The target was the bacterial toxin RelG: MGYTLRYHPSVKTEDLPKLDKRTAARIREAIETRLLTAPEEYGEPLRRTLKGYWKLRVGDYRVVFRVRDSDILILGIIHRKEVYRVMEKKRTKDSKR

The starting binder was an antibody Fv, its heavy chain (HC) and light chain (LC) each numbered sequentially: VH: QVQLQESGPGLVKPSETLSLTCTVSGFDISKHAKHWVRQAPGKGLEWLGVIFRFGRTNYNTPFTSRLTISVDTSKNQFSLKLSSVTAADTAVYYCARLFGDGLAHWGQGTLVTVSS VL: EIVLTQSPDFQSVTPKEKVTITCRASQSIDSNLHWYQQKPDQSPKLLIKHADELLSGIPSRFSGSGSGTDFTLTINSLEAEDAATYYCQQNYRLPYTFGQGTKLEIK

Predicted structure:
Amino acid sequence: MGYTLRYHPSVKTEDLPKLDKRTAARIREAIETRLLTAPEEYGEPLRRTLKGYWKLRVGDYRVVFRVRDSDILILGIIHRKEVYRVMEKKRTKDSKR
Amino acid sequence: QVQLQESGPGLVKPSETLSLTCTVSGFDISKHAKHWVRQAPGKGLEWLGVIFRFGRTNYNTPFTSRLTISVDTSKNQFSLKLSSVTAADTAVYYCARLFGDGLAHWGQGTLVTVSS
Amino acid sequence: EIVLTQSPDFQSVTPKEKVTITCRASQSIDSNLHWYQQKPDQSPKLLIKHADELLSGIPSRFSGSGSGTDFTLTINSLEAEDAATYYCQQNYRLPYTFGQGTKLEIK
Repeated sequence: MGYTLRYHPSVKTEDLPKLDKRTAARIREAIETRLLTAPEEYGEPLRRTLKGYWKLRVGDYRVVFRVRDSDILILGIIHRKEVYRVMEKKRTKDSKR
Repeated sequence: QVQLQESGPGLVKPSETLSLTCTVSGFDISKHAKHWVRQAPGKGLEWLGVIFRFGRTNYNTPFTSRLTISVDTSKNQFSLKLSSVTAADTAVYYCARLFGDGLAHWGQGTLVTVSS
Repeated sequence: EIVLTQSPDFQSVTPKEKVTITCRASQSIDSNLHWYQQKPDQSPKLLIKHADELLSGIPSRFSGSGSGTDFTLTINSLEAEDAATYYCQQNYRLPYTFGQGTKLEIK
């Protein structure tokens, strides 16, 4: 039994297009080698309004995720300075739906 | 509270297998990466290997043919076996847990001497 | 394999002075560099993770900096209890590796 990666639709539509090819490749490699093997060991919990979410550091970017059973849901790939602002906006959009 | 404790024979003969057990408490052993690190007398720390949550292992390059890390969840234990030991394998052996991207929890260490 | 080279190997230091220890990686490891303190006959203790994040309960006189290949551990005002060996460690890529250690002694 292992983890299954799932991506929130906004990652593919909003986050990935902003990354250059090299940065995107580094982030994919980090997800595959670190999150898939030990997500809550390599990740760190977020605080305040994002309590319950986790982050993985990859350079200047943060992969925001949550783990449920064997699923790893990637919620955002966001510059370190913008994590709370962008994720709070994403959560507000999801709750209106 | 998280605790790790190494146990096993303190003396092993050359060419035999070094076998150690780490007993854990304060966390679900089945859900965390488990590491072994050693330190030869007067020397630095040497990472040996890891067993991940779903049983995958990764061993440091010099040890790939001699090292086995395994887990027994019913006993809250994980184990190290190092085959064909020599005097160069004399060291203090530590078990450790990765948490928050660092080796945050360590056992007390146990000295294993390889001597004929 | 990623090699970490620490400098200096050994340093004898007067209390209250500033101490700087460096760690150089053979290739970029981003900020995936961690610092450990080990006192005689004790297990290593994690001090700093991700190059610059001080763990809870560690005195504020400890700080870390760097990214890429060059990293620094600083003790701003050395205390006698800081006499120990310090190791850097990377977990950017398996196999994990440690620096060779820097031993600090009190004059």

Every structure and binding outcome here was computed, and nothing was measured.

The first mutant was HC F54→T, in CDR-H2, where the phenylalanine lay against M1, G2 and Y3 at RelG's N-terminus. The mutation was predicted to be harmful. No reliable complex emerged, but a small, polar threonine probably could not cover the surface that the ring had.

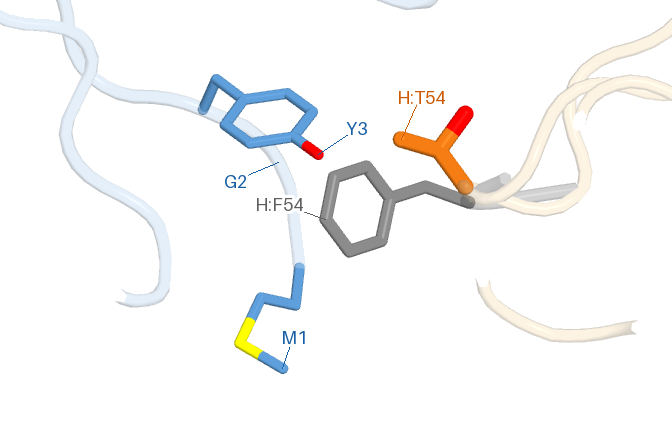
HC F54→T overlaid on the earlier pose near RelG M1, G2 and Y3, with the old side chain in gray, the new one in orange and target residues in blue. Each close-up shows one of several predicted models, with close polar atoms joined by dashes; the text follows the consensus of the predictions, so the two can differ.

Next came HC G100→Y + LC Y96→I. The CDR-H3 glycine made a backbone-to-backbone hydrogen bond with RelG E41, and the CDR-L3 tyrosine both touched and hydrogen-bonded to RelG Y42. The calculation favored the pair, which became the running best. HC Y100 settled against target E44 and P45, while LC I96 had no lasting contact. The added packing may have outweighed the loss at target Y42, though neither mutation was tested alone.

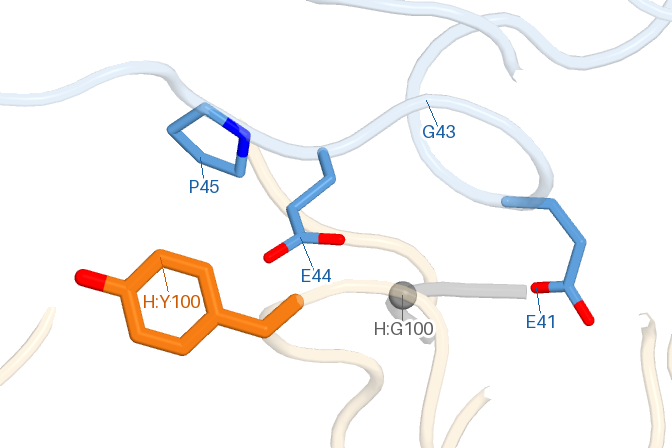
HC G100→Y beside RelG E41, G43, E44 and P45.

LC H50→D replaced a CDR-L2 histidine that rested on R57, in a strand of the target. It was predicted to be very damaging, and the antibody could not be placed with confidence. Aspartate can pair with arginine, but LC E53 already did so, and target E44 was close by. Another acid may have crowded too much negative charge into one spot.

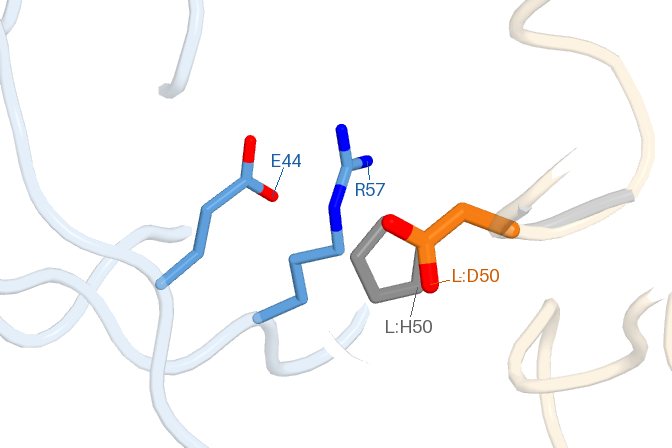
LC H50→D on the earlier pose, with RelG E44 and R57.

HC Y100→G + LC Y92→E removed the ring lying on target E44 and P45, and put an acid in place of a CDR-L3 tyrosine that grazed target R34. This mutant was disfavored by the calculation. With no dependable pose, the loss of two aromatic side chains was a plausible cause, but their effects could not be separated.

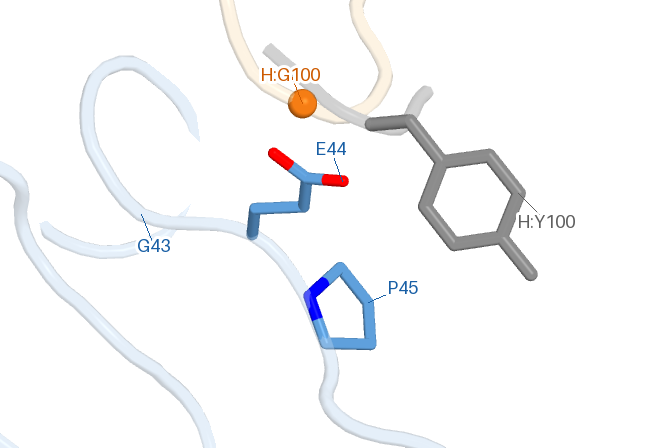
HC Y100→G on the earlier pose, near RelG G43, E44 and P45.

In HC F54→L + LC R93→H, the phenylalanine had been touching RelG M1 and Y3, whereas the CDR-L3 arginine had no consistent partner. The combination was predicted to be harmful, and its binding mode was uncertain. Leucine is hydrophobic but lacks a flat ring, so shape may have mattered, although the LC mutation could also have contributed.

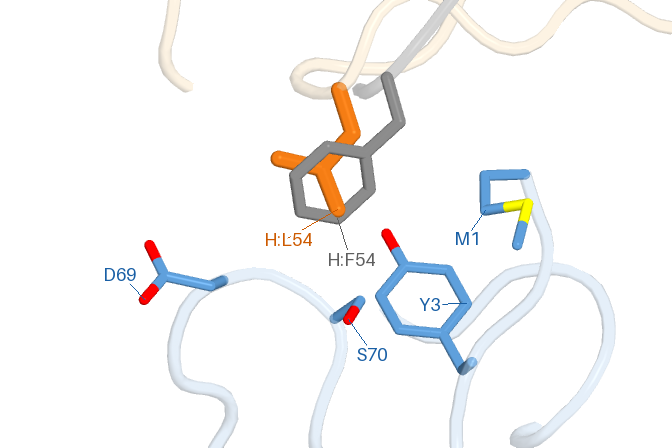
HC F54→L among RelG M1, Y3, D69 and S70.

HC F99→K changed a CDR-H3 phenylalanine that had no regular contact with the target. Predicted to be highly advantageous, it was carried forward. The lysine itself only brushed RelG E41, but over in CDR-H2, HC R53 gained a salt bridge to RelG D69 and a hydrogen bond to its backbone. A positive charge probably suited the neighborhood of target E40 and E41 better than an idle ring did, though the lysine's own contact hardly explained so large a gain.

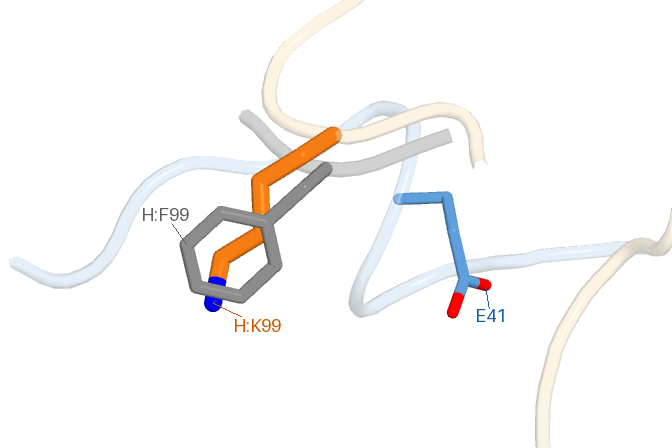
HC F99→K near RelG E41, with the old binder laid onto the new pose.

HC R56→S + HC Y100→L altered two loops. The CDR-H2 arginine only skimmed target T37, while the tyrosine lay on target E44 and P45 and shared a backbone hydrogen bond with E41. The calculation strongly disfavored this mutant and gave it no trustworthy pose. Leucine may have fitted the loop poorly, or the lost positive charge may have mattered near an acidic surface.

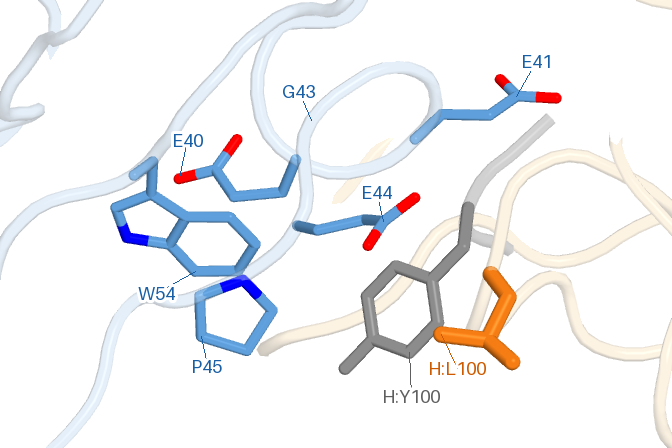
HC Y100→L with RelG E40, E41, G43, E44, P45 and W54.

HC R53→E reversed the charge of the arginine that held RelG D69 through packing, a salt bridge and a hydrogen bond to the backbone. The reversal was predicted to be severely damaging. No convincing complex was found, and the likely reason was that an attractive pair had become two acids repelling each other.

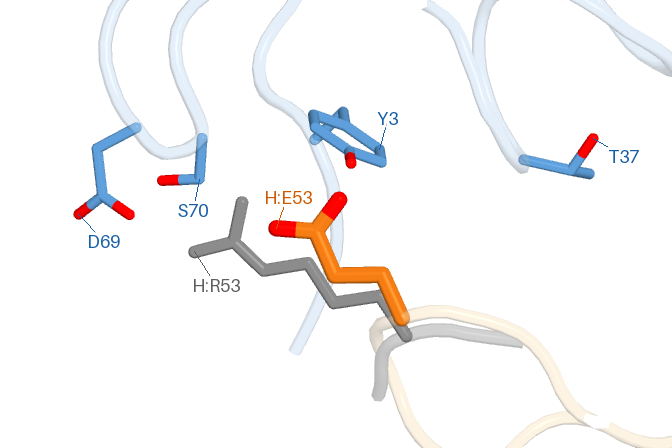
HC R53→E on the earlier pose, with RelG Y3, T37, D69 and S70.

HC F52→G + HC R53→N took away a CDR-H2 ring that sat on helical residues T37 and A38 of the target, along with the arginine paired with target D69. This was predicted to be harmful. The antibody shifted, so that HC N53 lay against RelG E40 and made a backbone hydrogen bond there, with HC G52 just reaching the same residue. New hydrogen bonds linked HC H35 to target E41 and LC L94 to target Y42, but HC H32 let go of E41 and HC F54 left target M1. The original pair seemed to help set the antibody's position.

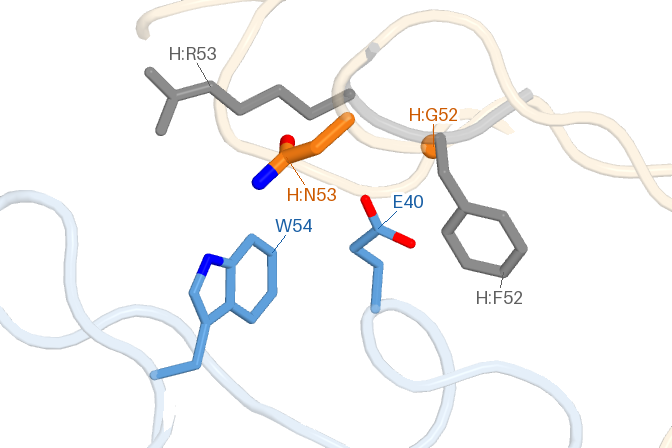
HC F52→G + HC R53→N near RelG E40 and W54, with the old binder laid onto the new pose.

With HC R53→M, the arginine bridging to RelG D69 became a long, uncharged side chain. The calculation heavily disfavored it, leaving the pose unresolved. Methionine would not repel an aspartate, so the result suggested that length was not enough and that arginine's charge and hydrogen bonding counted.

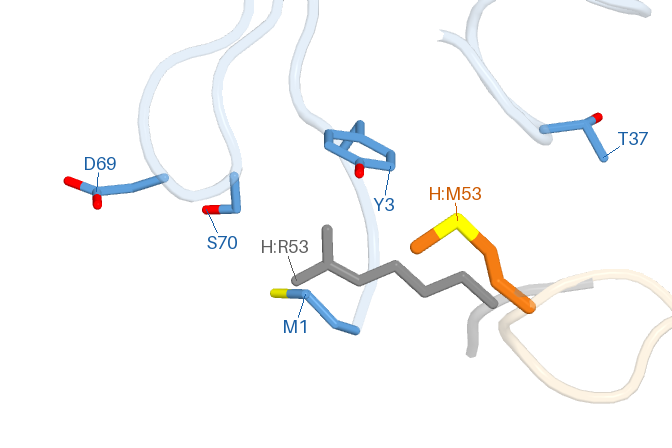
HC R53→M surrounded by RelG M1, Y3, T37, D69 and S70.

HC H32→S shortened a CDR-H1 histidine that leaned on RelG E41 and hydrogen-bonded to it. The mutation was predicted to be helpful and joined the running best. Serine scarcely reached that glutamate, but HC R97 now formed a salt bridge with it. HC F52 also gained contact with target Y42, and HC R53 with target Y3, while HC Y100 came away from target E44 and P45. The smaller residue may have made room for a charged partner to reach E41.

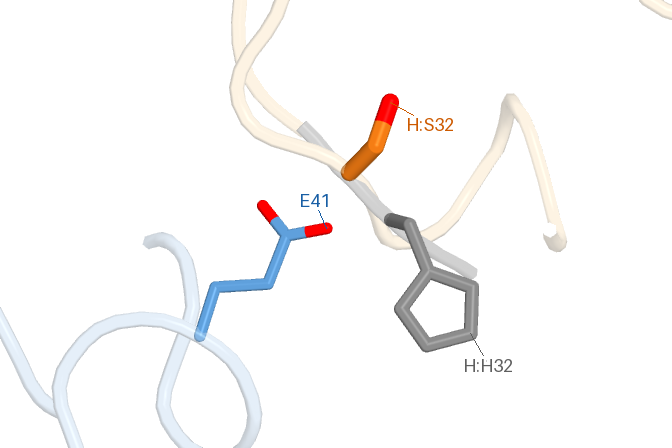
HC H32→S next to RelG E41.

HC Y100→G + HC D101→R changed two CDR-H3 neighbors whose backbones both hydrogen-bonded to the backbone of RelG E41. The aspartate also made a salt bridge with RelG R34. This mutant was predicted to be very harmful, and it had no reliable placement. Setting one arginine against another was the most obvious suspect, though that mutation was not isolated.

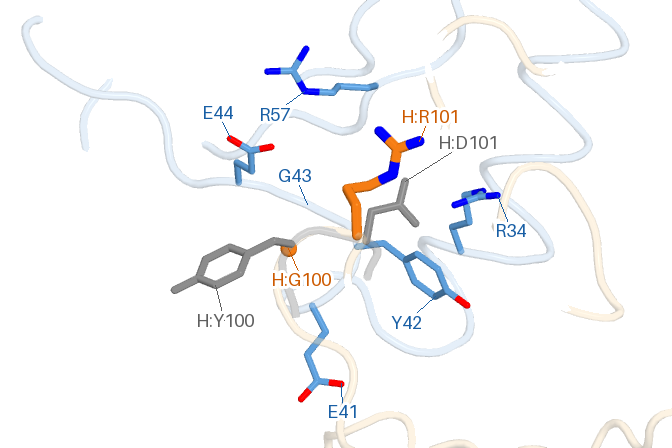
HC Y100→G + HC D101→R on the earlier pose, near RelG R34, E41, Y42 and E44.

HC F52→Y + HC Y100→G added a hydroxyl to the ring touching target T37 and Y42, and removed a tyrosine whose only remaining contact was its backbone bond to target E41. The pair was predicted to be advantageous, and both mutations were kept.

HC Y52 covered target T37, A38 and Y42 and hydrogen-bonded to Y42, while HC G100 preserved the backbone bond. HC F54 also reached target S70, although backbone hydrogen bonds were lost from HC A33 and HC D101 to target E41, and from LC Y92 to target R34. The new hydroxyl plausibly helped, and the ring at HC 100 may have become dispensable, but the gain belonged to the two mutations together.

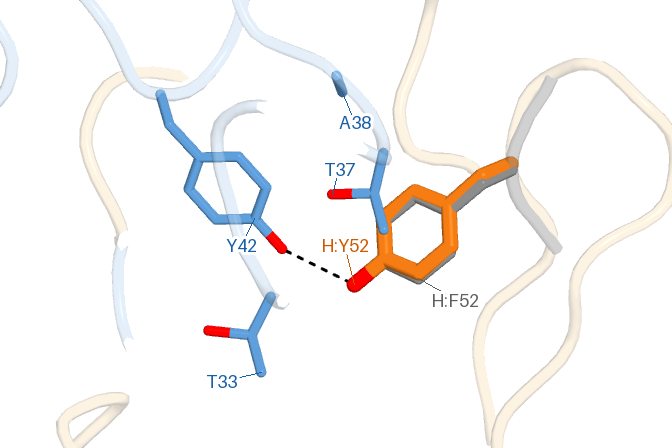
HC F52→Y with RelG T33, T37, A38 and Y42.

HC K31→D + LC D30→L involved two salt bridges. The CDR-H1 lysine paired with RelG E40, and the CDR-L1 aspartate paired with RelG R26 while touching G59. The mutant was strongly disfavored by the calculation, which settled on no clear pose. One mutation set an acid against an acid and the other removed an arginine's partner, so either could have been costly.

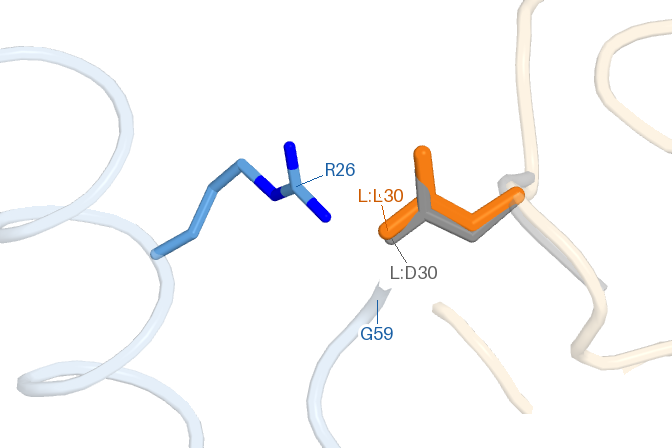
LC D30→L on the earlier pose, beside RelG R26 and G59.

HC F54→N put a small amide where the ring spanned target M1, G2, Y3 and S70. It was predicted to be highly damaging. The asparagine hydrogen-bonded to RelG Y3, but the antibody moved. HC H35 and HC Y52 picked up contacts with target E41, and HC R53 with target E40. Meanwhile HC K31 lost its salt bridge, and HC Y52 lost its packing on target T37 and its hydrogen bond to Y42. One polar contact apparently could not hold the loop as a broad nonpolar face had.

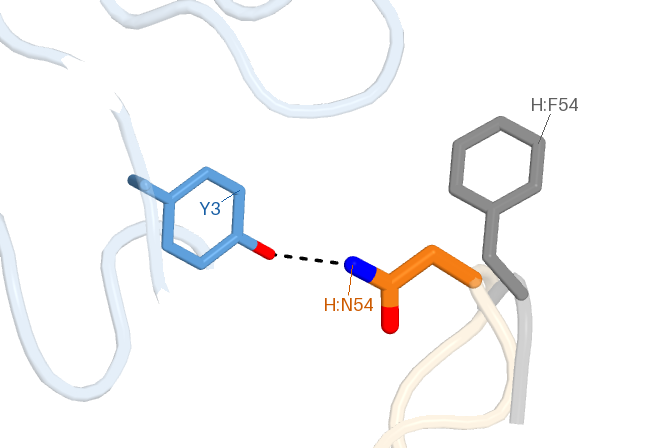
HC F54→N near RelG Y3, with the old binder laid onto the new pose.

HC R97→N replaced the CDR-H3 arginine that formed a salt bridge with RelG E41. The calculation disfavored this by a wide margin. Asparagine made only glancing contact with the glutamate. HC K99 also lost its hold on target E40 and E41, and HC Y52 stopped packing against target Y42, although HC D101 began to. The arginine's reach and charge probably supported several neighboring contacts.

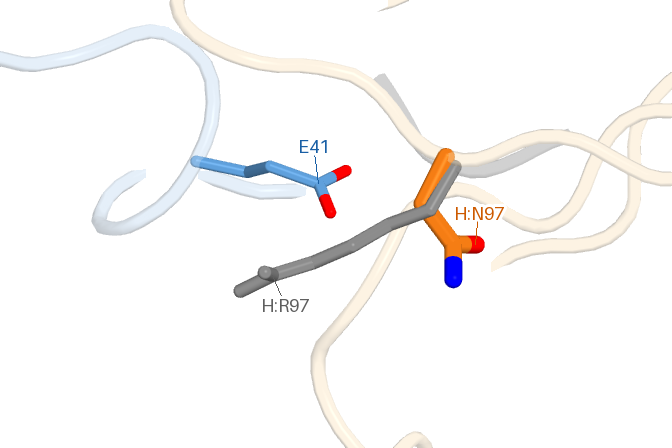
HC R97→N beside RelG E41.

HC F54→Y added a single hydroxyl to the ring lying across RelG M1, G2, Y3 and S70. This was predicted to be very harmful. Tyrosine kept the first three contacts but not S70, while HC R53 lost its salt bridge to target D69 and LC D30 left target G59. Contacts gained by HC S32, HC R53 and LC Y92, with target E41, Y3 and R34 respectively, did not compensate. The hydroxyl may have disturbed the fit around the target loop carrying D69 and S70.

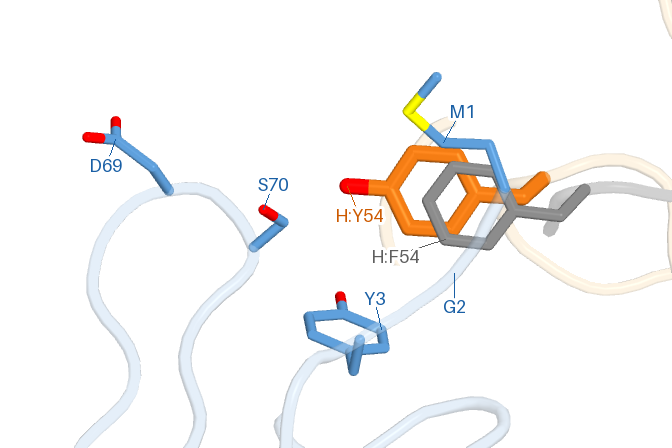
HC F54→Y among RelG M1, G2, Y3, D69 and S70.

HC G100→V + HC D101→Q exchanged the glycine bonded to the backbone of RelG E41 and the aspartate paired with RelG R34. Together they were predicted to be severely damaging. Valine rested on target E44, glutamine touched target Y42 and hydrogen-bonded to its backbone, and LC Y92 met target R34. However, the salt bridge to R34 was gone, as were the bridge from HC K31 to target E40 and the contacts of HC Y52 with target Y42. The new contacts were probably a poor trade for two charge pairs.

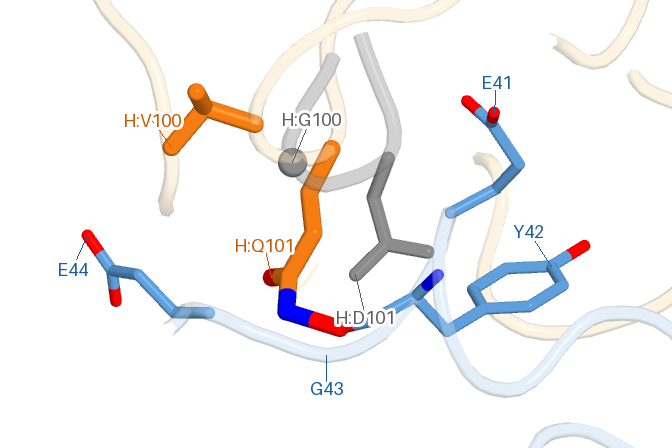
HC G100→V + HC D101→Q near RelG E41, Y42, G43 and E44, with the old binder laid onto the new pose.

The best design overall carried HC H32→S + HC F52→Y + HC F99→K + LC Y96→I, with HC 100 back at its original glycine. The calculation strongly favored it over the start and modelled its interface with confidence.

Its sequence was: VH: QVQLQESGPGLVKPSETLSLTCTVSGFDISKSAKHWVRQAPGKGLEWLGVIYRFGRTNYNTPFTSRLTISVDTSKNQFSLKLSSVTAADTAVYYCARLKGDGLAHWGQGTLVTVSS VL: EIVLTQSPDFQSVTPKEKVTITCRASQSIDSNLHWYQQKPDQSPKLLIKHADELLSGIPSRFSGSGSGTDFTLTINSLEAEDAATYYCQQNYRLPITFGQGTKLEIK

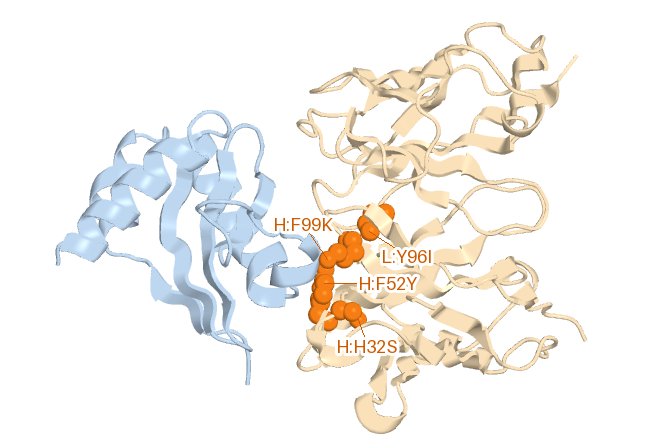
The whole final complex, with RelG in pale blue, the antibody in pale orange and the side chains that differ from the start as orange spheres.

Against RelG, the predictions favored matching charges patch by patch. On the acidic side, HC K31 met target E40, HC R97 met E41 and HC R53 met D69, with HC K99 alongside the two glutamates and a small serine at HC 32. On the basic side, HC D101 met target R34 and LC D30 met R26. The evidence was clearest at HC 32, 53, 97 and 99, which were each changed alone. The final model also paired LC K49 with target E44, LC E53 with target R57 and LC R93 with target E29, though none of these was tested separately.

The predictions also favored particular rings: tyrosine at HC 52 against target T37, A38 and Y42, phenylalanine at HC 54 over the target's N-terminus, and histidine rather than aspartate at LC 50 against target R57. HC L98, never varied, supplied packing on target E41 and Y42. At HC 100, where the final contact ran through the backbone, glycine was enough.

The changes to avoid, by these predictions, were neutralizing or reversing the paired charges, adding an acid at LC 50, and making HC 54 smaller or more polar, even by one hydroxyl. New contacts did not rescue the mutants that broke an established salt bridge or shifted the pose.